The target is the pyocin activator protein PrtN from Burkholderiaceae, or possibly one domain of it.

Target sequence: MNTVFLLMAQFGARAVIPIEEVQKAYFSHLEVDKLLAKVSRGDIPLPVVSAERSRKSARGVHLQDLAEYIDAQRAAAVRERNQFCGLK

The binder is a 66-residue minibinder that meets it with two helices.

Starting design: GEEEIEEDLELLRLYISLFVEMVDYVASLAKEGPNSEEVRVGLRIIREMRRNIADKVDAIAEEAAQ

Here is the predicted structure of the unmutated complex.
């Protein structure tokens, strides 16, 4: 829940965050098209959904799914540090 | 159509679930410091979530009246 709280403080209290906002905040080293390609291949385990039913191809990320992705990346970094440092 | 309303209700259900979890989280923060900055931010978020839920309910109700 702490990550969901922080994301809502950052993006507003939205259930779905537009992909452009996610890209700018967390994937600034990738163009949106590159990000979507990596998601489609499964390289980035971040589900992308249609944000609206409009005719434009608006895409977004469920805030809870983004929170889970961030938590998973943090957990992976902690495991790598513990392996390197030999922490118990 | 009916498929659109069902999808809208599913999204609404997701948002209400997040709202309940946020209320529980802010309540836990309040136990540690009821006047903390985190509680104030959390209450602001809860108010925003309330508004977004209400807007979604109104939109669904309008569509269902078609």
């Amino acid at each position: 829940m702490n990550t969901v709280f922080l994301l809502m403080a950052q993006f507003g209290a939205r259930a779905v965050i537009p992909i452009e906002e996610v890209q700018k905040a967390y994937f600034s080293h990738l163009e949106v098209d590159k990000l979507l390609a990596k998601v489609s291949r499964g390289d980035i385990p971040l589900p992308v959904v249609s944000a609206e039913r409009s005719r434009k191809s608006a895409r977004g990320v469920h805030l809870q799914d983004l929170a889970e992705y961030i938590d998973a990346q943090r957990a992976a970094a902690v495991r790598e540090r513990n392996q390197f440092c030999g922490l118990k | 159509g009916e498929e659109e309303i069902e999808e809208d209700l599913e999204l609404l259900r997701l948002y209400i679930s997040l709202f309940v979890e946020m209320v529980d989280y802010v309540a836990s923060l309040a136990k540690e410091g009821p006047n903390s900055e985190e509680v104030r931010v959390g209450l602001r978020i809860i108010r925003e979530m309330r508004r977004n839920i209400a807007d979604k309910v109104d939109a669904i109700a309008e569509e269902a009246a078609q």

The site includes a hydrophobic helical face (target Val4, Phe5, Met8 and Ala9) and the following loop, Gly12 to Ala15. Target Val16, His62 to Gln64 and a polar loop from Ser50 to Arg53 complete it. All structures and effects on binding here are computed from a model's assessment of the interface, not measured. Each variant is built on the template, the best design so far, and all substitutions are in the binder.

## Variant 1

Tyr15Ile/Tyr25Gln/Met49Pro alters both helices. On the first, Tyr15 hydrogen-bonds to the target Ala13 backbone and touches Ala15, while Tyr25 contacts target Met1, Asn2 and Phe5. On the second, Met49 rests against target Met8 and Ala13. The set is predicted to destabilize the complex, and the binder cannot be placed reliably. Proline disrupts helical hydrogen bonding, making it a plausible but unisolated cause.

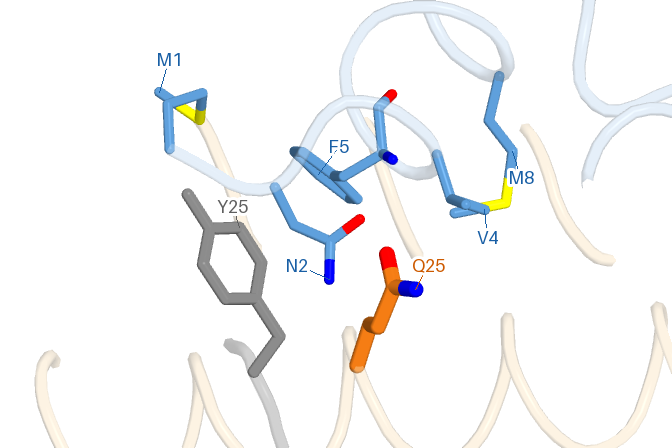
Tyr25Gln, with the old side chain gray, the new one orange and target Met1, Asn2, Val4, Phe5 and Met8 blue. These views use one predicted model apiece and draw its polar contacts as dashes; the text counts only contacts that most of the models share.

## Variant 2

Glu21Arg reverses a first-helix charge lying against target Met1. Predicted stability is essentially unchanged, so the template stays. Arginine keeps that contact and hydrogen-bonds to target Gln64, perhaps offset by binder Glu48 losing its bond to the target Ala13 backbone.

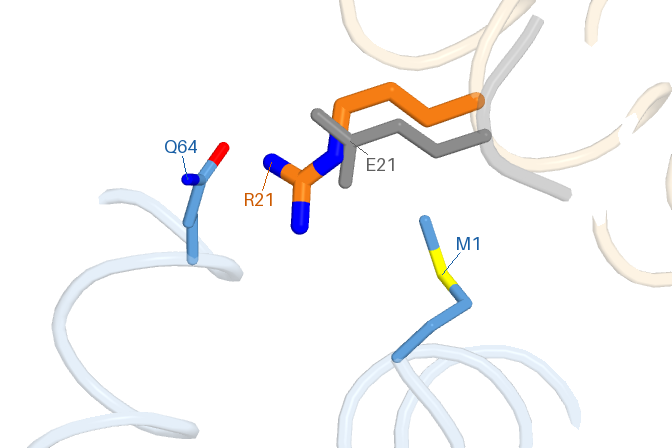
Glu21Arg beside target Met1 and Gln64.

## Variant 3

In Glu7Asp/Leu11Ile/Met49Ala, Glu7 starts without a steady partner, Leu11 grazes target Ala15 and His62, and Met49 covers target Met8 and Ala13. The predicted effect is neutral, and none is kept. Asp7 forms a salt bridge with target Arg53, while Ala49 hardly reaches target Ala13. Gains elsewhere, including binder Met22 against target Met8, may compensate for the smaller side chain.

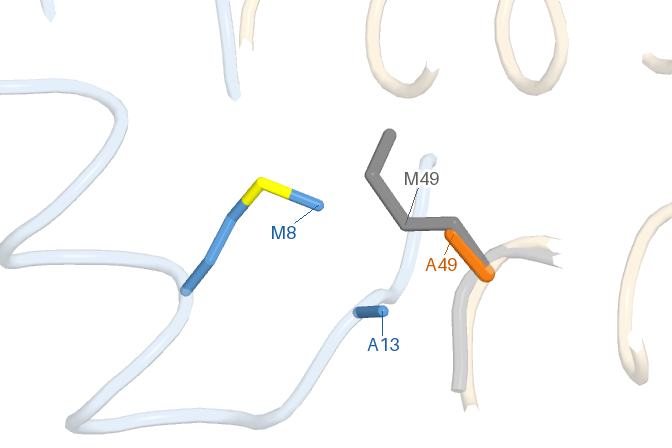
Met49Ala with target Met8 and Ala13.

## Variant 4

Tyr25Asn replaces the tyrosine that lies on target Met1 and Phe5 and hydrogen-bonds to Asn2. The complex is predicted to be about as stable as before, leaving the template in place. Asn25 sits against target Asn2 and Phe5, suggesting that the aromatic ring is dispensable.

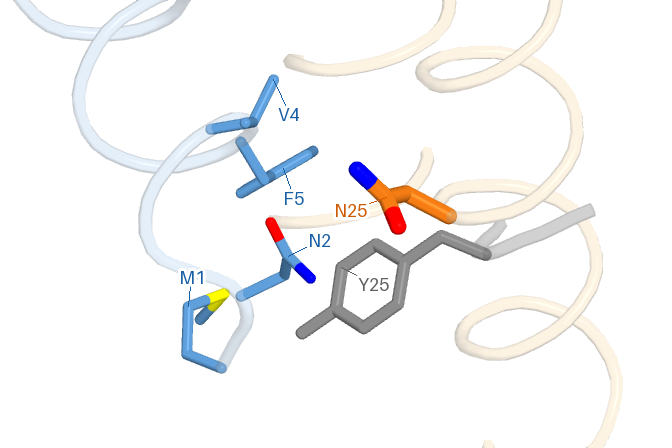
Tyr25Asn near target Met1, Asn2, Val4 and Phe5.

## Variant 5

Leu18Glu/Tyr25Met/Glu48Gln changes Tyr25 again, along with first-helix Leu18, which contacts target Met8 and Gln64, and second-helix Glu48, which bonds to the target Ala13 backbone. Together they are predicted to destabilize the complex. No dependable binding geometry emerges. A carboxylate beside hydrophobic target Met8 could be costly, although the other substitutions may contribute.

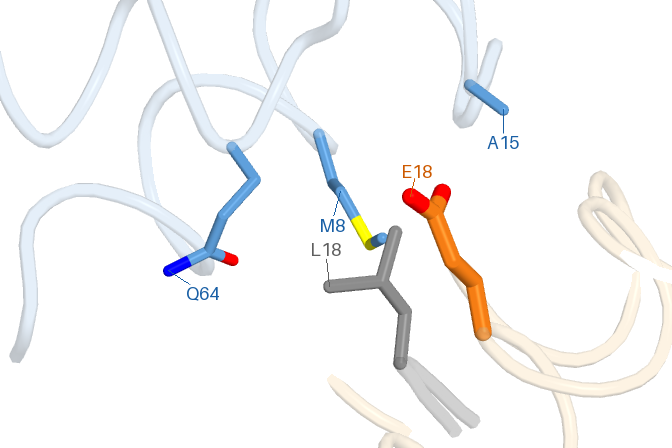
Leu18Glu among target Met8, Ala15 and Gln64.

## Variant 6

Met49Ile puts a branched side chain where methionine meets target Met8 and Ala13. It is predicted to stabilize the complex greatly, and this variant becomes the template. Ile49 retains the target Met8 contact. Binder Leu14 and Leu18 now reach target Ala15 and binder Ser17 bonds to target Gln64, while some contacts with target Met1 and Asn2 disappear. A shorter, less flexible hydrophobe may let the helices seat better while filling space that alanine cannot.

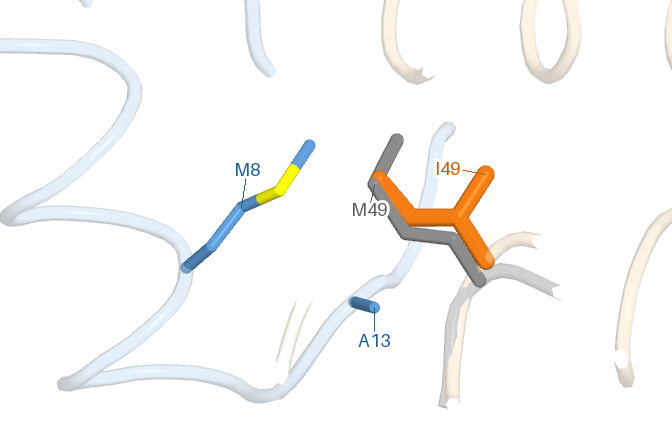
Met49Ile next to target Met8 and Ala13.

## Variant 7

Asp8Glu lengthens a first-helix acid that forms a salt bridge with target Arg53. Predicted stability holds level, and Asp8 stays. Glu8 has no persistent target contact, so this bridge seems to contribute little.

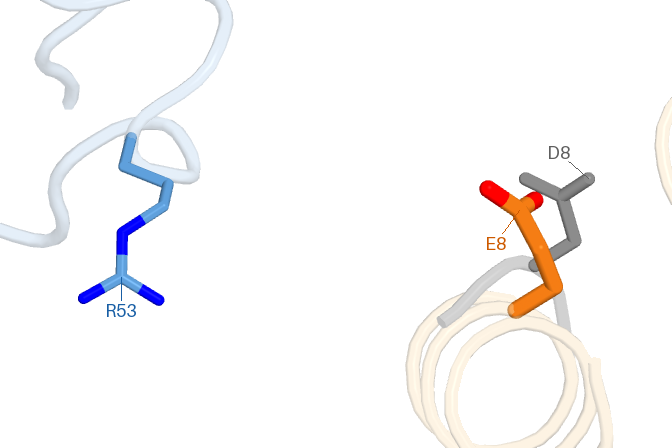
Asp8Glu with target Arg53.

## Variant 8

Arg13Glu/Val20Ile/Glu21Gln lies along the first helix. Glu21 touches target Val4, whereas Arg13 and Val20 lack steady target contacts. The combination is predicted to stabilize the complex and is carried forward. Gln21 takes over from binder Ser17 in hydrogen-bonding to target Gln64, and binder Glu3 gains a salt bridge with target Arg53. An amide can both donate and accept hydrogen bonds, which may suit this edge, but no substitution can be credited alone.

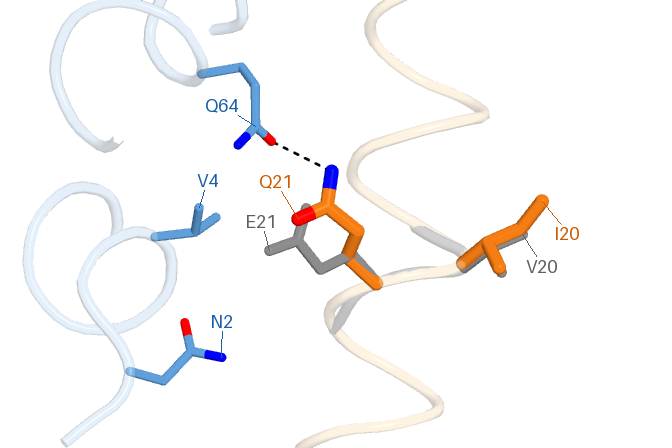
Glu21Gln and Val20Ile with target Asn2, Val4 and Gln64.

## Variant 9

Asn52Leu replaces a second-helix amide that hydrogen-bonds to the target Ala13 backbone. The prediction is a strongly destabilized complex. Leucine still touches that alanine, but its side chain cannot hydrogen-bond. Binder Tyr15 also loses its target Arg14 contact and its bond to the target Ala15 backbone, and binder Met22 leaves target Met8. The asparagine probably holds the binder in register with this loop.

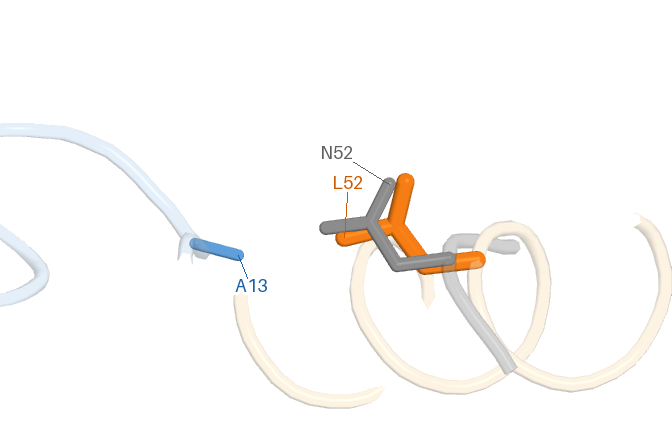
Asn52Leu beside target Ala13.

## Variant 10

Glu3Arg/Glu7Lys/Ile45Met reverses two first-helix charges, both now paired with target Arg53, and replaces a second-helix isoleucine lying over target Phe5, Met8 and Ala9. This is predicted to destabilize the complex severely. Arg3 disengages and Lys7 only brushes target Ser50 and Glu52. Met45 keeps the isoleucine's partners, though binder Glu48 loses its bond to target Ala13. Trading attraction for repulsion near the target arginine is a likely cause, but Met45 may share responsibility.

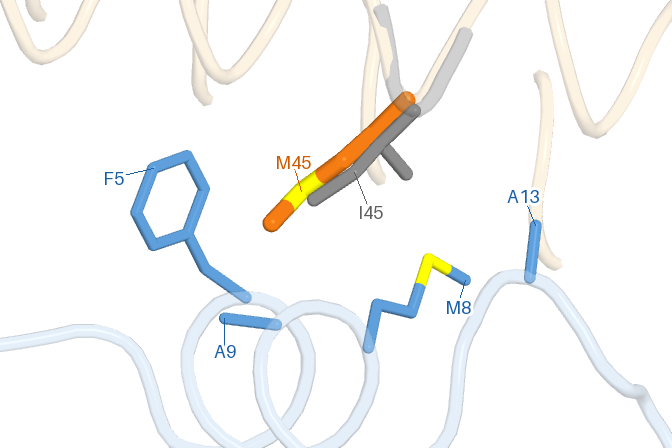
Ile45Met with target Phe5, Met8, Ala9 and Ala13.

## Variant 11

Glu7Tyr exchanges an acid that engages both the side chain and backbone of target Arg53. No appreciable change in stability is predicted, and the template stands. Tyr7 hydrogen-bonds to the backbone of target Ser50 and Ala51 and lies along Glu52 and Arg53, apparently making up for the lost salt bridge.

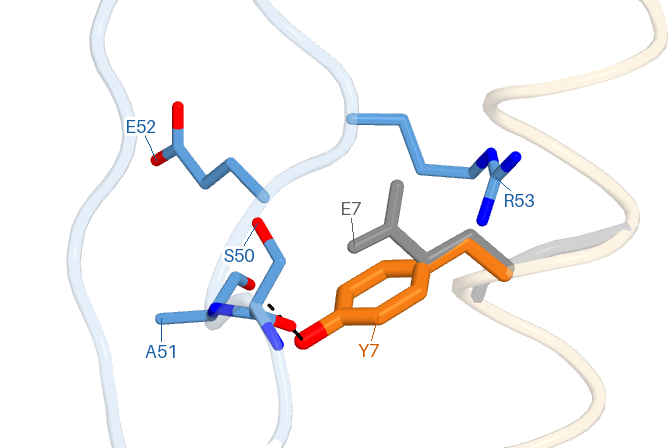
Glu7Tyr alongside target Ser50, Ala51, Glu52 and Arg53.

## Variant 12

Glu7Tyr/Val41Ile/Ile49Leu repeats that exchange near target Arg53 and alters the second helix, where Val41 touches target Phe5 and Ile49 touches target Met8. Predicted to stabilize the complex, all three enter the template. Tyr7 bonds to the target Ala51 backbone, Ile41 stays on target Phe5, and Leu49 reaches both target Met8 and Ala13, while binder Leu18 loses target Met8. Since Glu7Tyr alone is neutral, the gain probably involves a better hydrophobic fit at position 41, 49 or both.

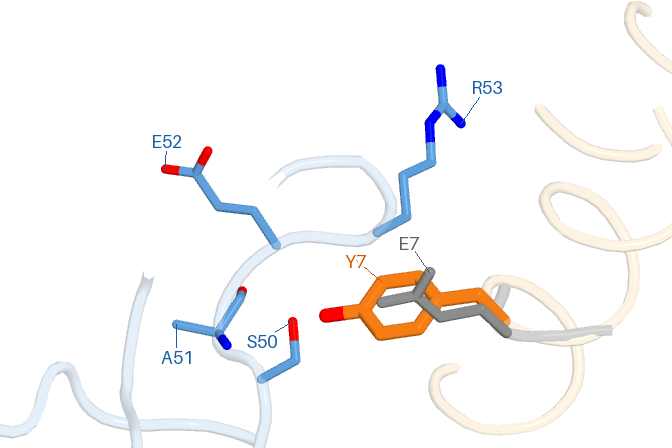
Glu7Tyr in this variant, with target Ser50 through Arg53.

## Variant 13

Ala64Ile enlarges a residue near the end of the second helix with no regular target contact. The computed effect is negligible, so alanine stays. Ile64 also finds no partner, which likely explains the indifference.

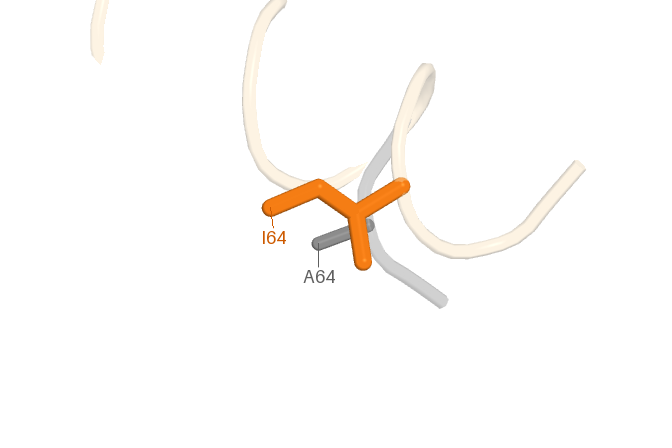
Ala64Ile, with no target residue close enough to draw.

## Variant 14

Glu10Gln/Met22Ile/Leu49Lys changes a glutamate skimming target His62, a first-helix methionine against target Val4, Phe5 and Met8, and the leucine on target Met8 and Ala13. A large destabilization of the complex is predicted, with no trustworthy placement of the binder. Burying lysine's charge in a nonpolar patch is a plausible cause, and Ile22 may also fit poorly.

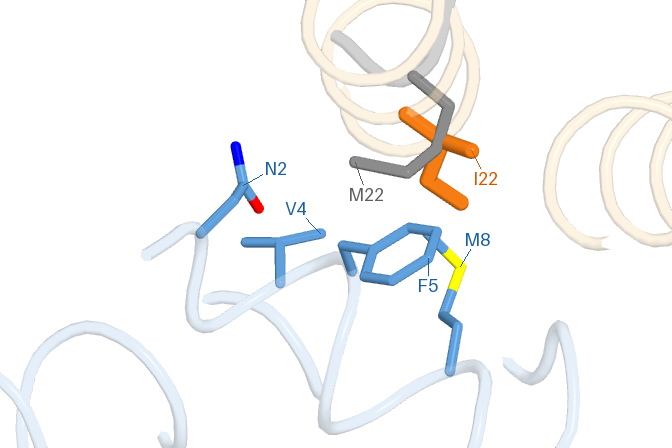
Met22Ile, laid onto the earlier design's pose, with target Asn2, Val4, Phe5 and Met8.

## Variant 15

In Asp8Glu/Leu14Ala/Ala59Lys, Asp8 starts paired with target Arg53, Leu14 rests on target Ala15 and His62, and Ala59 has no steady partner. Modelled stability is about the same, and the template is retained. Glu8 drops the bridge, Ala14 keeps only faint contacts and Lys59 stays free of the target. The leucine's bulk appears nonessential.

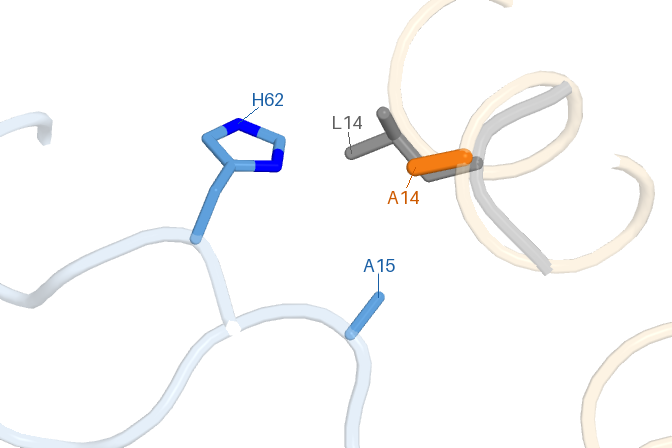
Leu14Ala near target Ala15 and His62.

## Variant 16

Tyr15Met/Met22Trp/Glu38Met replaces the tyrosine lying along target Arg14 and bonded to the Ala15 backbone, the methionine on target Val4, Phe5 and Met8, and a second-helix glutamate grazing target Phe5. These are predicted to destabilize the complex greatly. The bound arrangement is uncertain, so explanations are tentative: tryptophan may crowd the target helix, and Met15 lacks tyrosine's hydrogen-bonding hydroxyl.

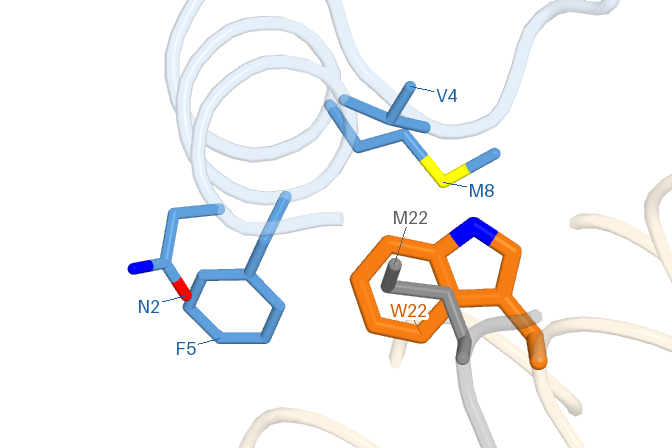
Met22Trp with target Asn2, Val4, Phe5 and Met8.

## Variant 17

Glu10Met/Leu14His/Tyr15Trp alters a first-helix cluster. Glu10 lightly touches target His62, Leu14 meets target Ala15 and His62, and Tyr15 holds target Arg14 and Ala15. The complex is predicted to be much less stable. Met10 and His14 both contact target His62, while Trp15 touches target Ala15 without the backbone bond or the Arg14 contact. As with Asn52Leu, a loosened hold on this loop may be responsible, though Trp15 is not tested alone.

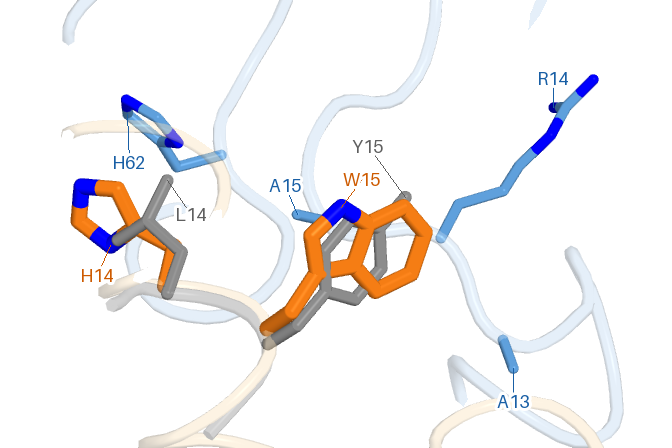
Tyr15Trp and Leu14His with target Ala13, Arg14, Ala15 and His62.

## Variant 18

Leu18Ser puts a small polar residue where leucine meets target Ala15. It is predicted to destabilize the complex. Ser18 hydrogen-bonds to target Gln64, but the Ala15 contact goes and binder Met22 loses target Met8. The new bond apparently cannot repay the lost hydrophobic burial, consistent with the variant containing Leu18Glu.

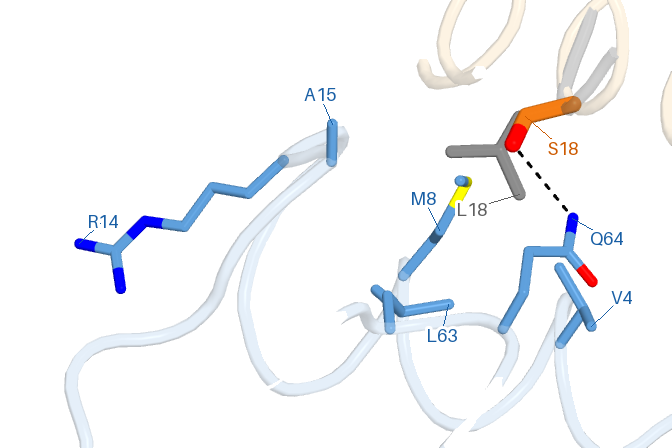
Leu18Ser among target Val4, Met8, Arg14, Ala15, Leu63 and Gln64.

## Variant 19

Asp8Glu/Leu11Arg/Glu63Ile changes two acids paired with target Arg53 and a leucine just reaching target Val16. The predicted result is neutral, and none is adopted. Both salt bridges vanish, while Arg11 lies against target Val16 and bonds to the target Ser50 backbone. Either these changes balance or the bridges matter little.

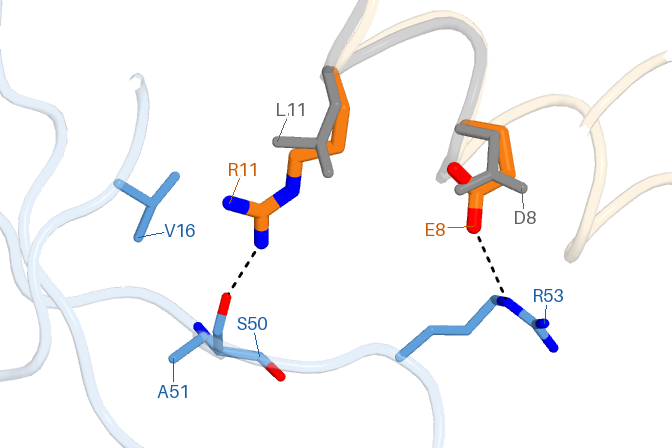
Leu11Arg and Asp8Glu with target Val16, Ser50, Ala51 and Arg53.

## The final design

Variant 12 is the best overall, and its complex is confidently modelled and predicted to be far more stable than the starting one. It carries Glu7Tyr/Arg13Glu/Val20Ile/Glu21Gln/Val41Ile/Met49Leu.

Final sequence: GEEEIEYDLELLELYISLFIQMVDYVASLAKEGPNSEEVRIGLRIIRELRRNIADKVDAIAEEAAQ

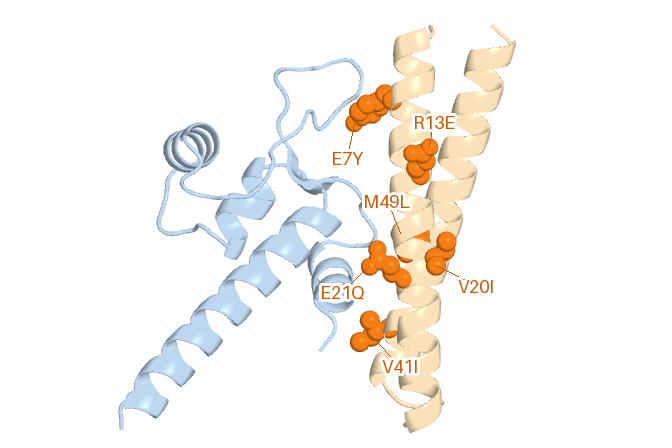
The whole final complex, with the target pale blue, the binder pale orange and side chains that differ from the start as orange spheres.

## What the target wants

The predictions favor a hydrophobic center, with binder Met22, Ile41, Ile45 and Leu49 covering the helix around target Phe5 and Met8, and binder Leu18 on target Ala15. Position 49 suits a branched aliphatic residue: isoleucine gives the clearest isolated gain, and leucine belongs to a further improved combination.

They also favor hydrogen bonds to the target Ala13 to Ala15 backbone, from binder Asn52 and, on less direct evidence, Tyr15. At the edges, binder Gln21 suits target Gln64, and either glutamate or tyrosine at position 7 suits the target Arg53 loop. Binder positions 8, 25 and 64 tolerate the single substitutions tried.

The predictions argue against leucine in place of binder Asn52 and against polar residues at 18. Proline or lysine at 49, isoleucine or tryptophan at 22, replacements for Tyr15, and positive charges at 3 and 7 also look unfavorable, although each appears only alongside other substitutions.